# Reading a minibinder interface, mutation by mutation

The target is a Bacterial toxin 50 domain-containing protein from Eubacteriales, possibly just one domain of it: MGGLSSAAFYGAGRAVEAVKSSVRSDRESKLQEVFDLADSYTLSDDTFNNHILDRHGPNSTYRNKSHFDVDFDIRKGIDSTLRGDNFVVGPNTAGREGYIFEQTFISPIGTNSKGKPLYTLKAIINELGDVITAFPKK

The starting design is a 90-residue minibinder: QLSRLAARDRLRLVNADITLEELIANGGTIEVDGRTYRLRYDPSLFSDDSTRLRFYERRDKLFVLVGDDWYRVKPDGTFSFIMSGPPDDQ

Computed backbone of the complex, before any changes:
């Protein structure tokens, strides 16, 4: 079943794959481009320390924002979220910024402003693959 | 940490040019790698009779392009909007 289909496709597929690539590349490459950006994301030390930790770190003084737990490895969490098929939605004309990725963890990763546990990491990358923020959410 | 894009990290076309009529005729199902997926799509996603669906697979997840719009096909068969692609400029 899969082996036969794969073999037939593979054996005849080089020319077909080339033709499909040349005809459909713009639409197909857009989603693939988002996956490529997320797999090769950039998280600068400036963004991590002076934006993410400053607002959402365990020692943040922002009372109205969620905070990561002190024991949660934020960099590893962002990495698994961006590289792990967690794409939710891209930008729209209504002002939603960037490509949004979300991963729900089995254990809590942080707390909301009222101290309740949160399990979902949201990470956002721009069209260049730069992480612009990440935080725990409901 | 240079790019390590394996072939399985690419979107793979697994079923193409399916019309609403064909999907209804197939009982709302598609087959990917010997697995049958029962789709729970909203028929209003089809703007006209010529709307065609293209299904892609990446890392064991199913995606569908409906006109200019990309959706994740969730395990329960529903379509969750993820993004629009650019129009096909031919």

The site combines a target helix, carrying R27, E28, K30, L31, Q32, F35 and D39, with the stretch from R83 to G90. It offers greasy side chains (L31, F35, F87) alongside acidic ones (D39, D85). The binder meets it mainly with strands and loops.

All structures and binding outcomes here are computed, not measured in the lab. Each trial mutates the working design, the best so far, and its mutations are kept only if it comes out ahead.

## Trial 1: R58->D/M83->F

Binder R58, on a strand, lies against target F35 and forms salt bridges with D39 and D85. Binder M83, on the last strand, nestles among target K30, L31, V34 and F87.

The variant is predicted to bind much more weakly, and no reliable complex emerges. An aspartate facing acids is a plausible cause, but the two mutations cannot be separated.

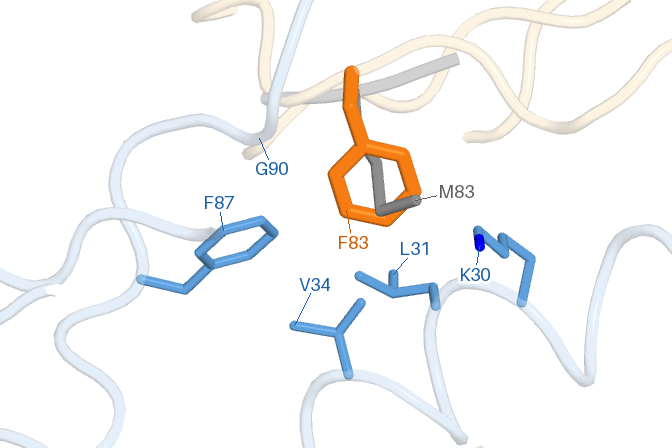
M83->F overlaid on the earlier pose near target K30, L31, V34 and F87, with the old side chain gray, the new one orange and target residues blue. In every panel, a dashed line is a polar contact in that particular model; the description keeps to bonds found in a majority of the models.

## Trial 2: R59->D

Binder R59, in a loop, pairs with target D39 and D85 and hydrogen-bonds to the backbone of target R83.

This mutation alone is predicted to impair binding severely. The binder cannot be placed with confidence, probably because the reversed charge turns attraction into repulsion.

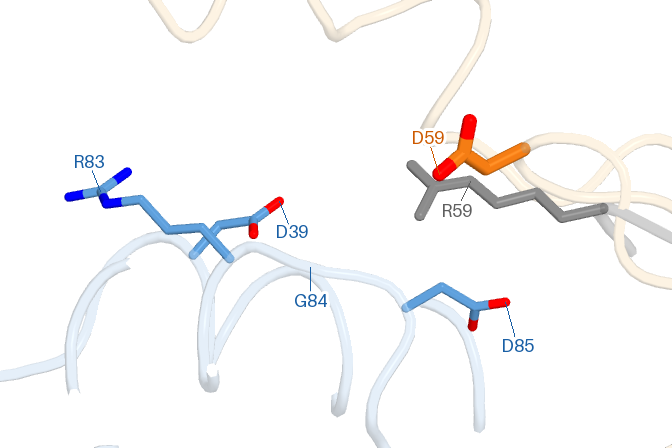
R59->D beside target D39, R83, G84 and D85.

## Trial 3: L65->K/G67->E

Binder L65, on a strand, rests against target R27, which the loop residue G67 only grazes.

The pair comes out behind in the prediction, with no trustworthy pose to inspect. A lysine beside the target's arginine may be unfavorable, though either mutation could be responsible.

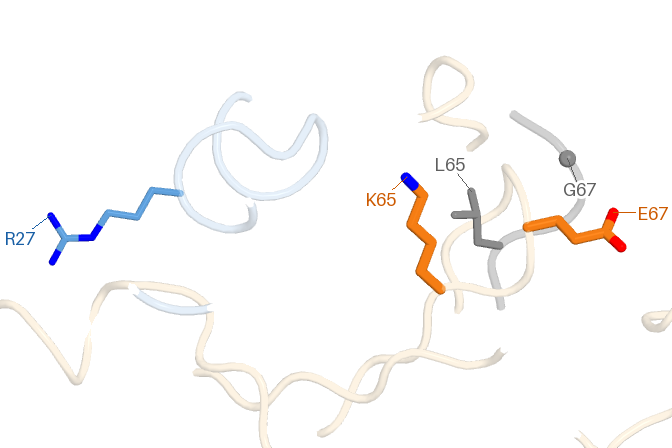
L65->K/G67->E near target R27.

## Trial 4: G85->V

Binder G85, just past the last strand, makes only faint contact with target K30.

Valine is predicted to strengthen binding and enters the working design. It leans on target R27 and K30, whose long hydrocarbon stems can suit a small nonpolar partner. The binder repositions, gaining a salt bridge from its D68 to target R27, while its F63 and I82 loosen from target L31 and its M83 from F87. The benefit may reflect both the added surface and the new seating.

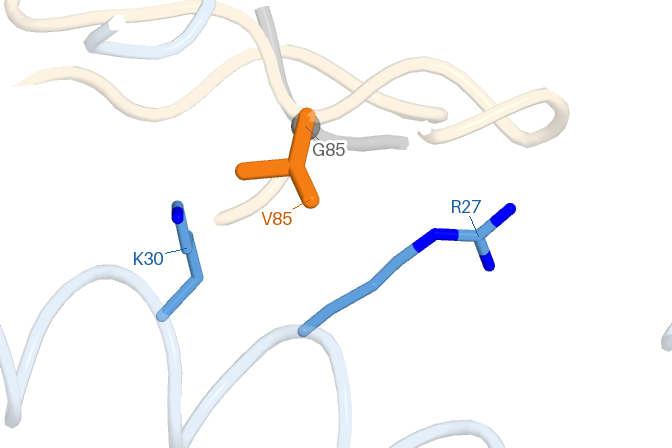
G85->V with target R27 and K30.

## Trial 5: M83->F

In the working design, binder M83 now rests mainly on target L31.

The mutation is predicted to weaken binding. The ring reaches target K30, L31, F87 and G90, and binder F63 regains L31, but binder L11 parts from target F35 and W70 loses its packing with R27. A rigid ring may be fitting in at its neighbors' expense, where flexible methionine adapts.

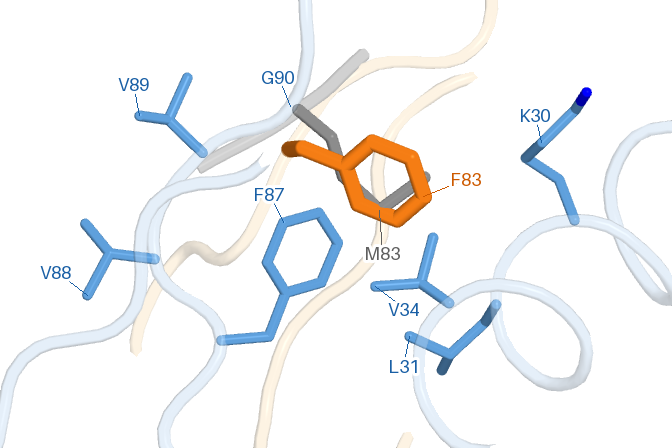
M83->F among target K30, L31, V34, F87 and G90.

## Trial 6: L11->F/M83->F

Binder L11, in a loop, contacts target L31, Q32 and F35 and makes a backbone hydrogen bond to Q32. Binder M83 sits against target L31.

Together these are predicted to impair binding greatly. F11 keeps the leucine's partners and F83 meets target K30, L31 and F87, so the contacts do not explain the loss. Since M83->F alone costs less, the extra bulk at position 11 probably adds to it.

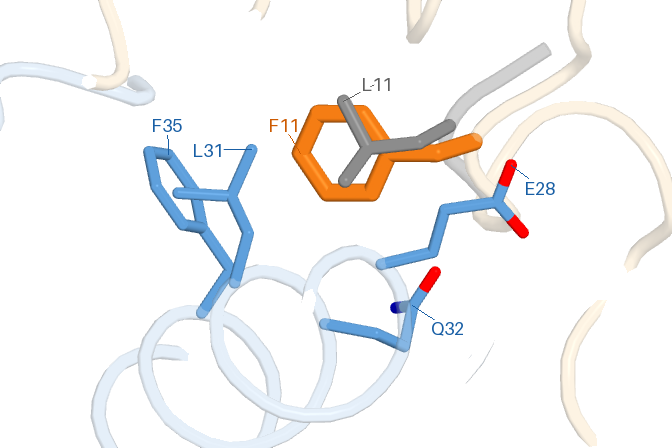
L11->F beside target E28, L31, Q32 and F35.

## Trial 7: D17->P/P87->H

Neither binder D17, on the first strand, nor P87, in the tail, has a lasting target contact.

Predicted binding is essentially unchanged, so neither mutation is kept. P17 stays clear and H87 just brushes target R27. Binder I82 gains packing with target L31 while W70 loses it with R27, changes that may offset each other.

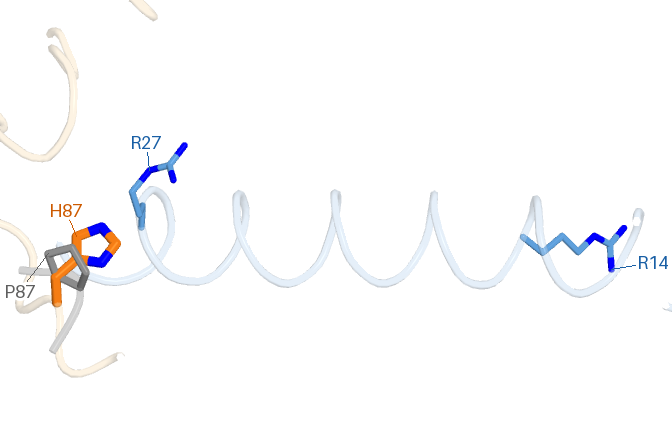
P87->H near target R14 and R27.

## Trial 8: W70->A/S84->D

Binder W70, on a strand, covers target R27, E28 and L31 and hydrogen-bonds to the R27 backbone. Binder S84 has no consistent partner.

This variant is predicted to bind more weakly. A70 scarcely reaches target L31, and D84 remains unengaged. The binder resettles, with L65, M83 and P87 finding target E28, Y99 and R27, respectively. Losing the broad indole ring is the likelier cause, though it is not tested alone.

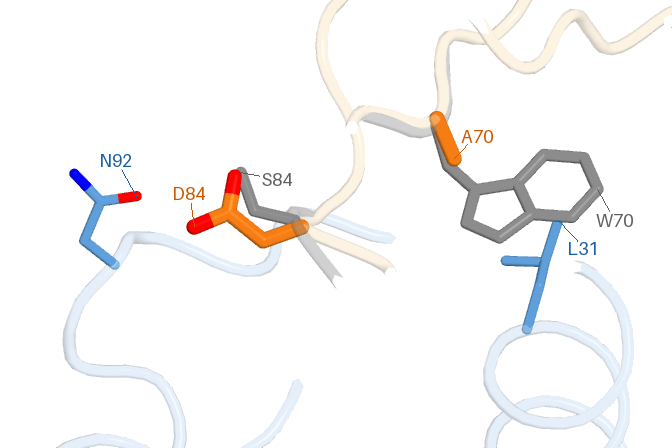
W70->A/S84->D near target L31 and N92, with the old binder overlaid on the new pose.

## Trial 9: R58->E/L65->H/S84->V

Binder R58 contacts target F35 and pairs with D39, L65 rests on target R27, and S84 lacks a steady partner.

The combination comes out far behind in the prediction, yielding no dependable pose. As in trial 1, an acid at position 58 would face an acidic patch, but the accompanying mutations may share the blame.

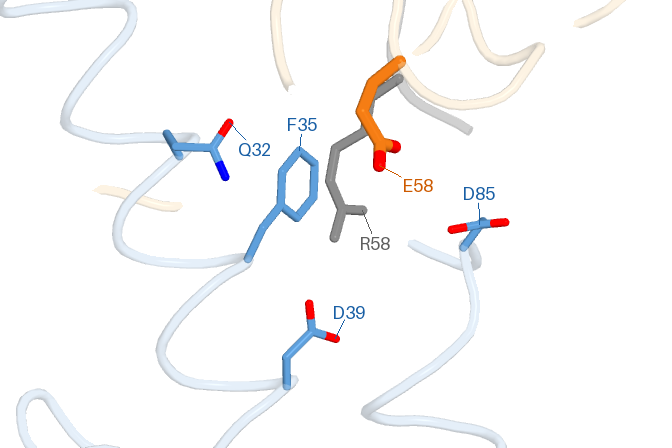
R58->E overlaid on the earlier pose beside target Q32, F35, D39 and D85.

## Trial 10: D9->G/L65->P/S84->T

Binder D9, in the first helix, makes a backbone hydrogen bond to target Q32 and sits near the like-charged D39. Binder L65 contacts target R27, while S84 holds nothing steadily.

Binding is predicted to weaken. G9 keeps only a glancing contact with target Q32, and neither P65 nor T84 engages. Glycine tends to loosen helices and proline disrupts strands, so backbone effects may contribute.

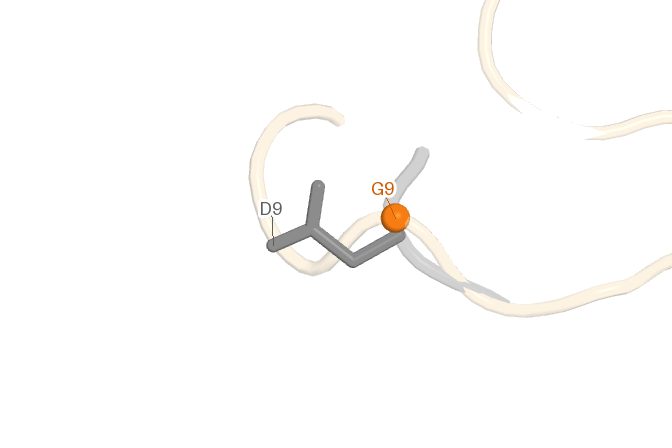
D9->G with the old binder overlaid on the new pose and no target residue close enough to draw.

## Trial 11: R59->D

This mutation returns on the design carrying V85, where binder R59 pairs with target D39 and hydrogen-bonds to the R83 backbone.

The variant is predicted to bind more weakly. The binder moves, and D59 finds no stable partner. With trial 2, this suggests that the acidic patch favors a positive residue here.

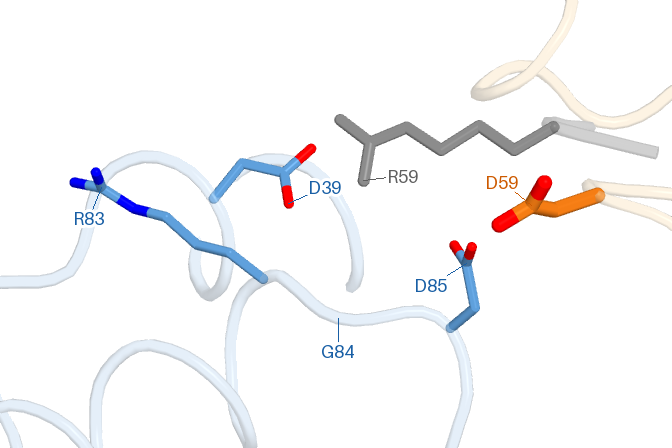
R59->D near target D39, R83, G84 and D85.

## Trial 12: F81->Y

Binder F81, on the last strand, lightly touches target V89.

The prediction shows no real change, and F81 stays. Tyrosine makes the same marginal contact, its hydroxyl apparently finding nothing useful to bond with.

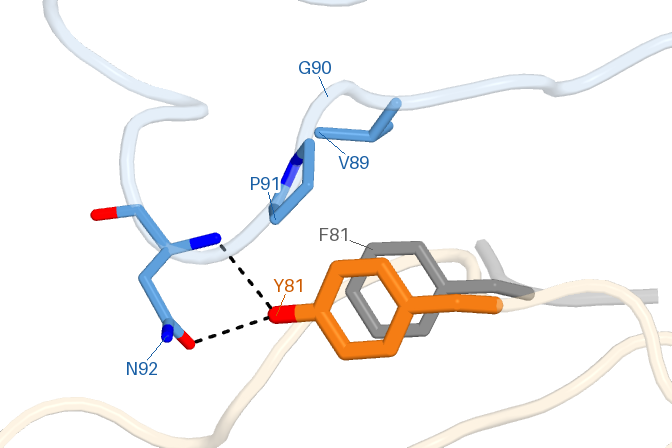
F81->Y beside target V89, G90, P91 and N92.

## Trial 13: I18->L/G67->R/I82->L

Binder I18, on the first strand, has no regular target contact. G67 skims target R27, and I82, on the last strand, only grazes target L31, V88 and G90.

The trio is predicted to improve binding, and all three join the working design. L18 and R67 engage no more than their predecessors. L82 settles against target L31 and F87 and makes a backbone-to-backbone hydrogen bond with G90. Leucine, branching farther from the backbone, may fit this hollow better, although no variant isolates its contribution.

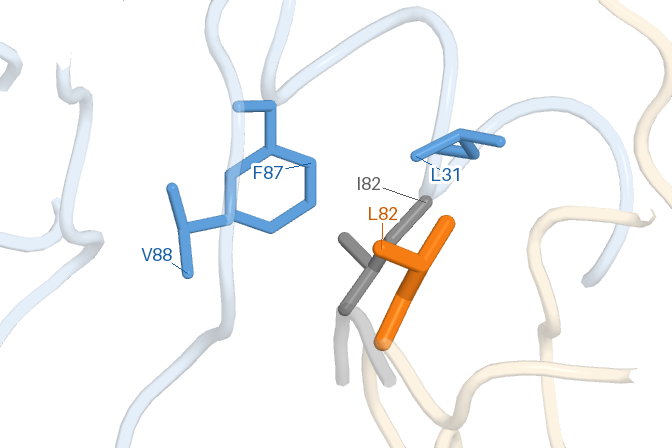
I82->L with target L31, F87 and V88.

## Trial 14: R58->L

Binder R58 now lies along target F35 and forms a salt bridge with D85.

Leucine is predicted to weaken binding sharply. It still meets target F35, but the salt bridge is gone. Binder R10 also loses target Q32 and D36, and L11 its packing with Q32. Nonpolar contact seems insufficient here: the positive charge probably anchors this side, consistent with trials 1 and 9.

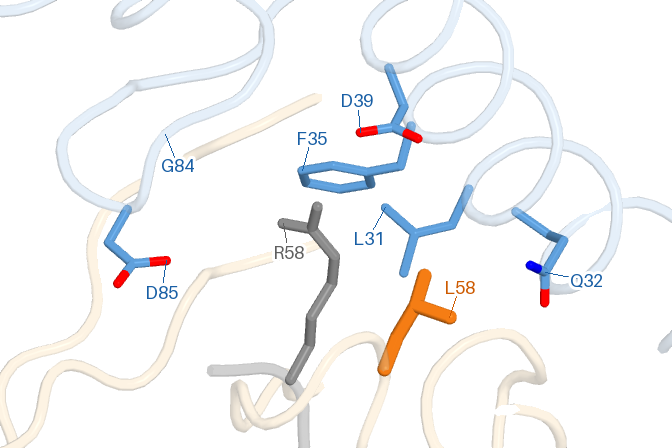
R58->L near target Q32, F35, D39 and D85.

## Trial 15: L82->T

Binder L82 fits against target L31 and F87, its backbone bonded to target G90.

Threonine comes out behind in the prediction. It retains target F87 and the backbone bond, and binder F81 gains contact with target V89, but position 82 no longer reaches L31. The shorter, more polar side chain likely underfills the hollow.

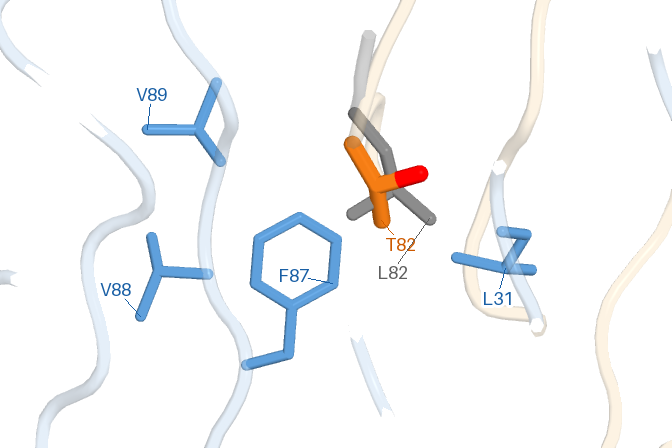
L82->T among target L31, F87, V88 and V89.

## Trial 16: L65->Q/W70->Y/V85->D

Binder L65 now contacts target R24. W70 covers target E28 and L31 and bonds to the R27 backbone, while V85 leans on target R27 and K30.

The variant is predicted to bind far more weakly, and it docks differently. Q65 disengages, Y70 meets target K30 and L31 and bonds to the K30 backbone, and D85 keeps only K30. Making this face more polar may undo its fit, but no single mutation can be blamed.

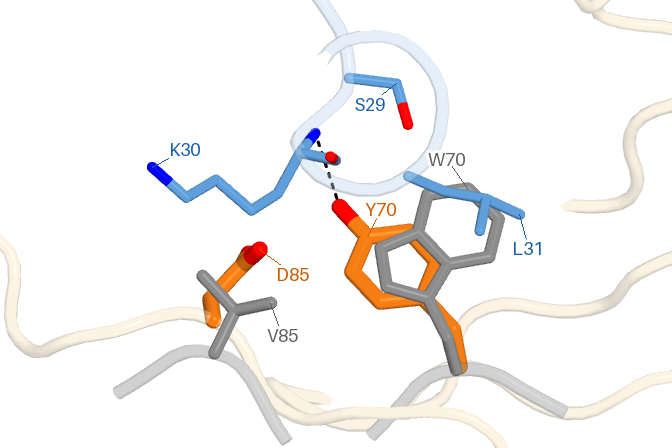
W70->Y/V85->D near target S29, K30 and L31, with the old binder overlaid on the new pose.

## Trial 17: L5->E/D9->N

In the binder's first helix, L5 has no persistent target contact and D9 now just skims target Q32.

The pair is predicted to bind more tightly, and both mutations are carried forward. E5 comes lightly against target R83, and N9 restores the backbone hydrogen bond to Q32. Removing a negative charge near target D39 may help, as may placing one near R83; the trial cannot tell which.

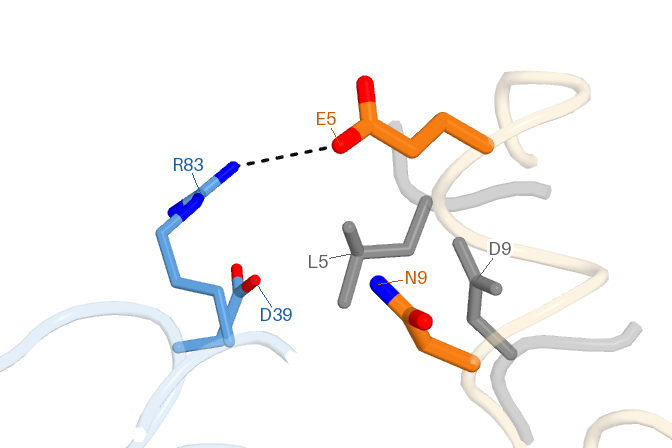
L5->E/D9->N near target D39 and R83, with the old binder overlaid on the new pose.

## Trial 18: Y56->F

Binder Y56, on a strand, lies against target E28 and hydrogen-bonds to it.

Removing the hydroxyl is predicted to strengthen binding, so F56 enters the working design. It has no steady target contact itself. Instead the binder moves, bringing its P87 against target N92 and its D88 into a backbone-to-backbone hydrogen bond with T93. The old bond may have held the binder in a less favorable position.

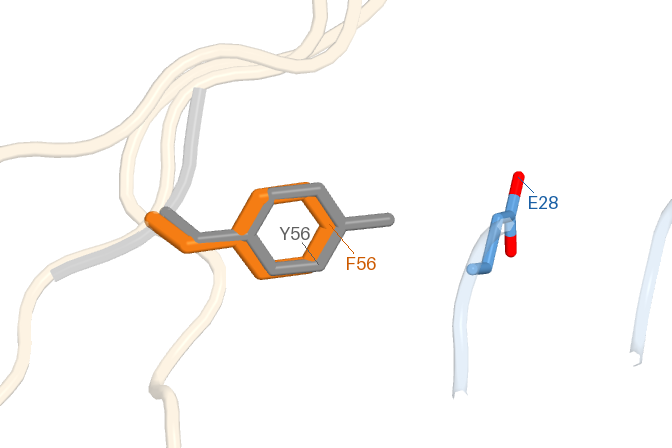
Y56->F beside target E28.

## Trial 19: L82->N

Binder L82 contacts target L31, F87 and V88 and keeps its backbone bond with G90.

Asparagine is predicted to impair binding heavily. It touches only target V89, and the backbone bond disappears. Binder F81, M83 and P87 lose target V89, F87 and N92, respectively, although N9 gains a hydrogen bond to target D36. As with threonine, a polar side chain seems ill suited to this greasy hollow.

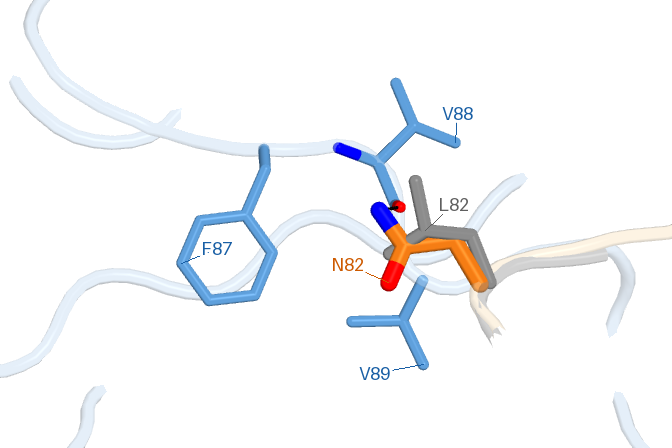
L82->N near target F87, V88 and V89, with the old binder overlaid on the new pose.

## What this target wants

The best design comes from trial 18 and carries L5->E/D9->N/I18->L/Y56->F/G67->R/I82->L/G85->V. It is predicted to bind much more tightly than the start, with a confidently modelled interface.

Its sequence is: QLSREAARNRLRLVNADLTLEELIANGGTIEVDGRTYRLRYDPSLFSDDSTRLRFFERRDKLFVLVRDDWYRVKPDGTFSFLMSVPPDDQ

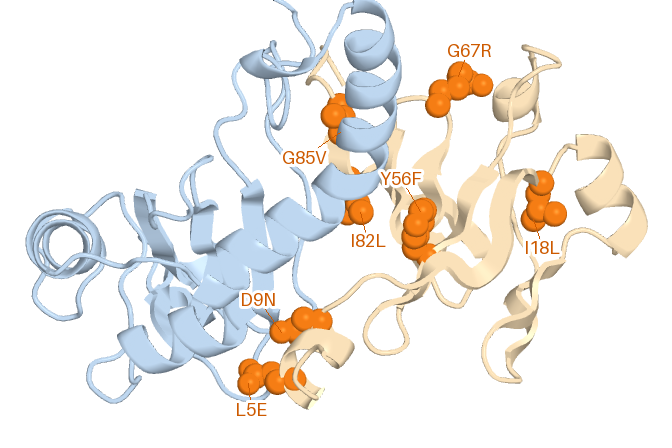
The final complex, with the target pale blue, the binder pale orange and side chains that differ from the start as orange spheres.

The predictions favor a nonpolar center around target L31, F35 and F87, supplied by binder L11, F63, W70, L82 and M83. Fit appears to matter more than bulk: leucine at 82 beats threonine and asparagine, and methionine at 83 beats phenylalanine. Leucine at 11 and tryptophan at 70 look worth keeping, though they are changed only in combination.

Beside that center, the predictions favor arginines at binder positions 58 and 59, facing target D39 and D85. Near target R27 and K30 they favor valine over glycine at binder position 85, with D68 providing a salt bridge to R27. At 56 they prefer phenylalanine to tyrosine, and in the final model the binder's tail runs along target P91, N92, T93 and R96.

The changes to avoid, by these predictions, are acids at binder position 58 or 59, loss of the charge at 58, polar residues at 82 and a phenylalanine at 83. Replacing binder L65 also warrants caution, since every such variant comes out behind, though always alongside other mutations.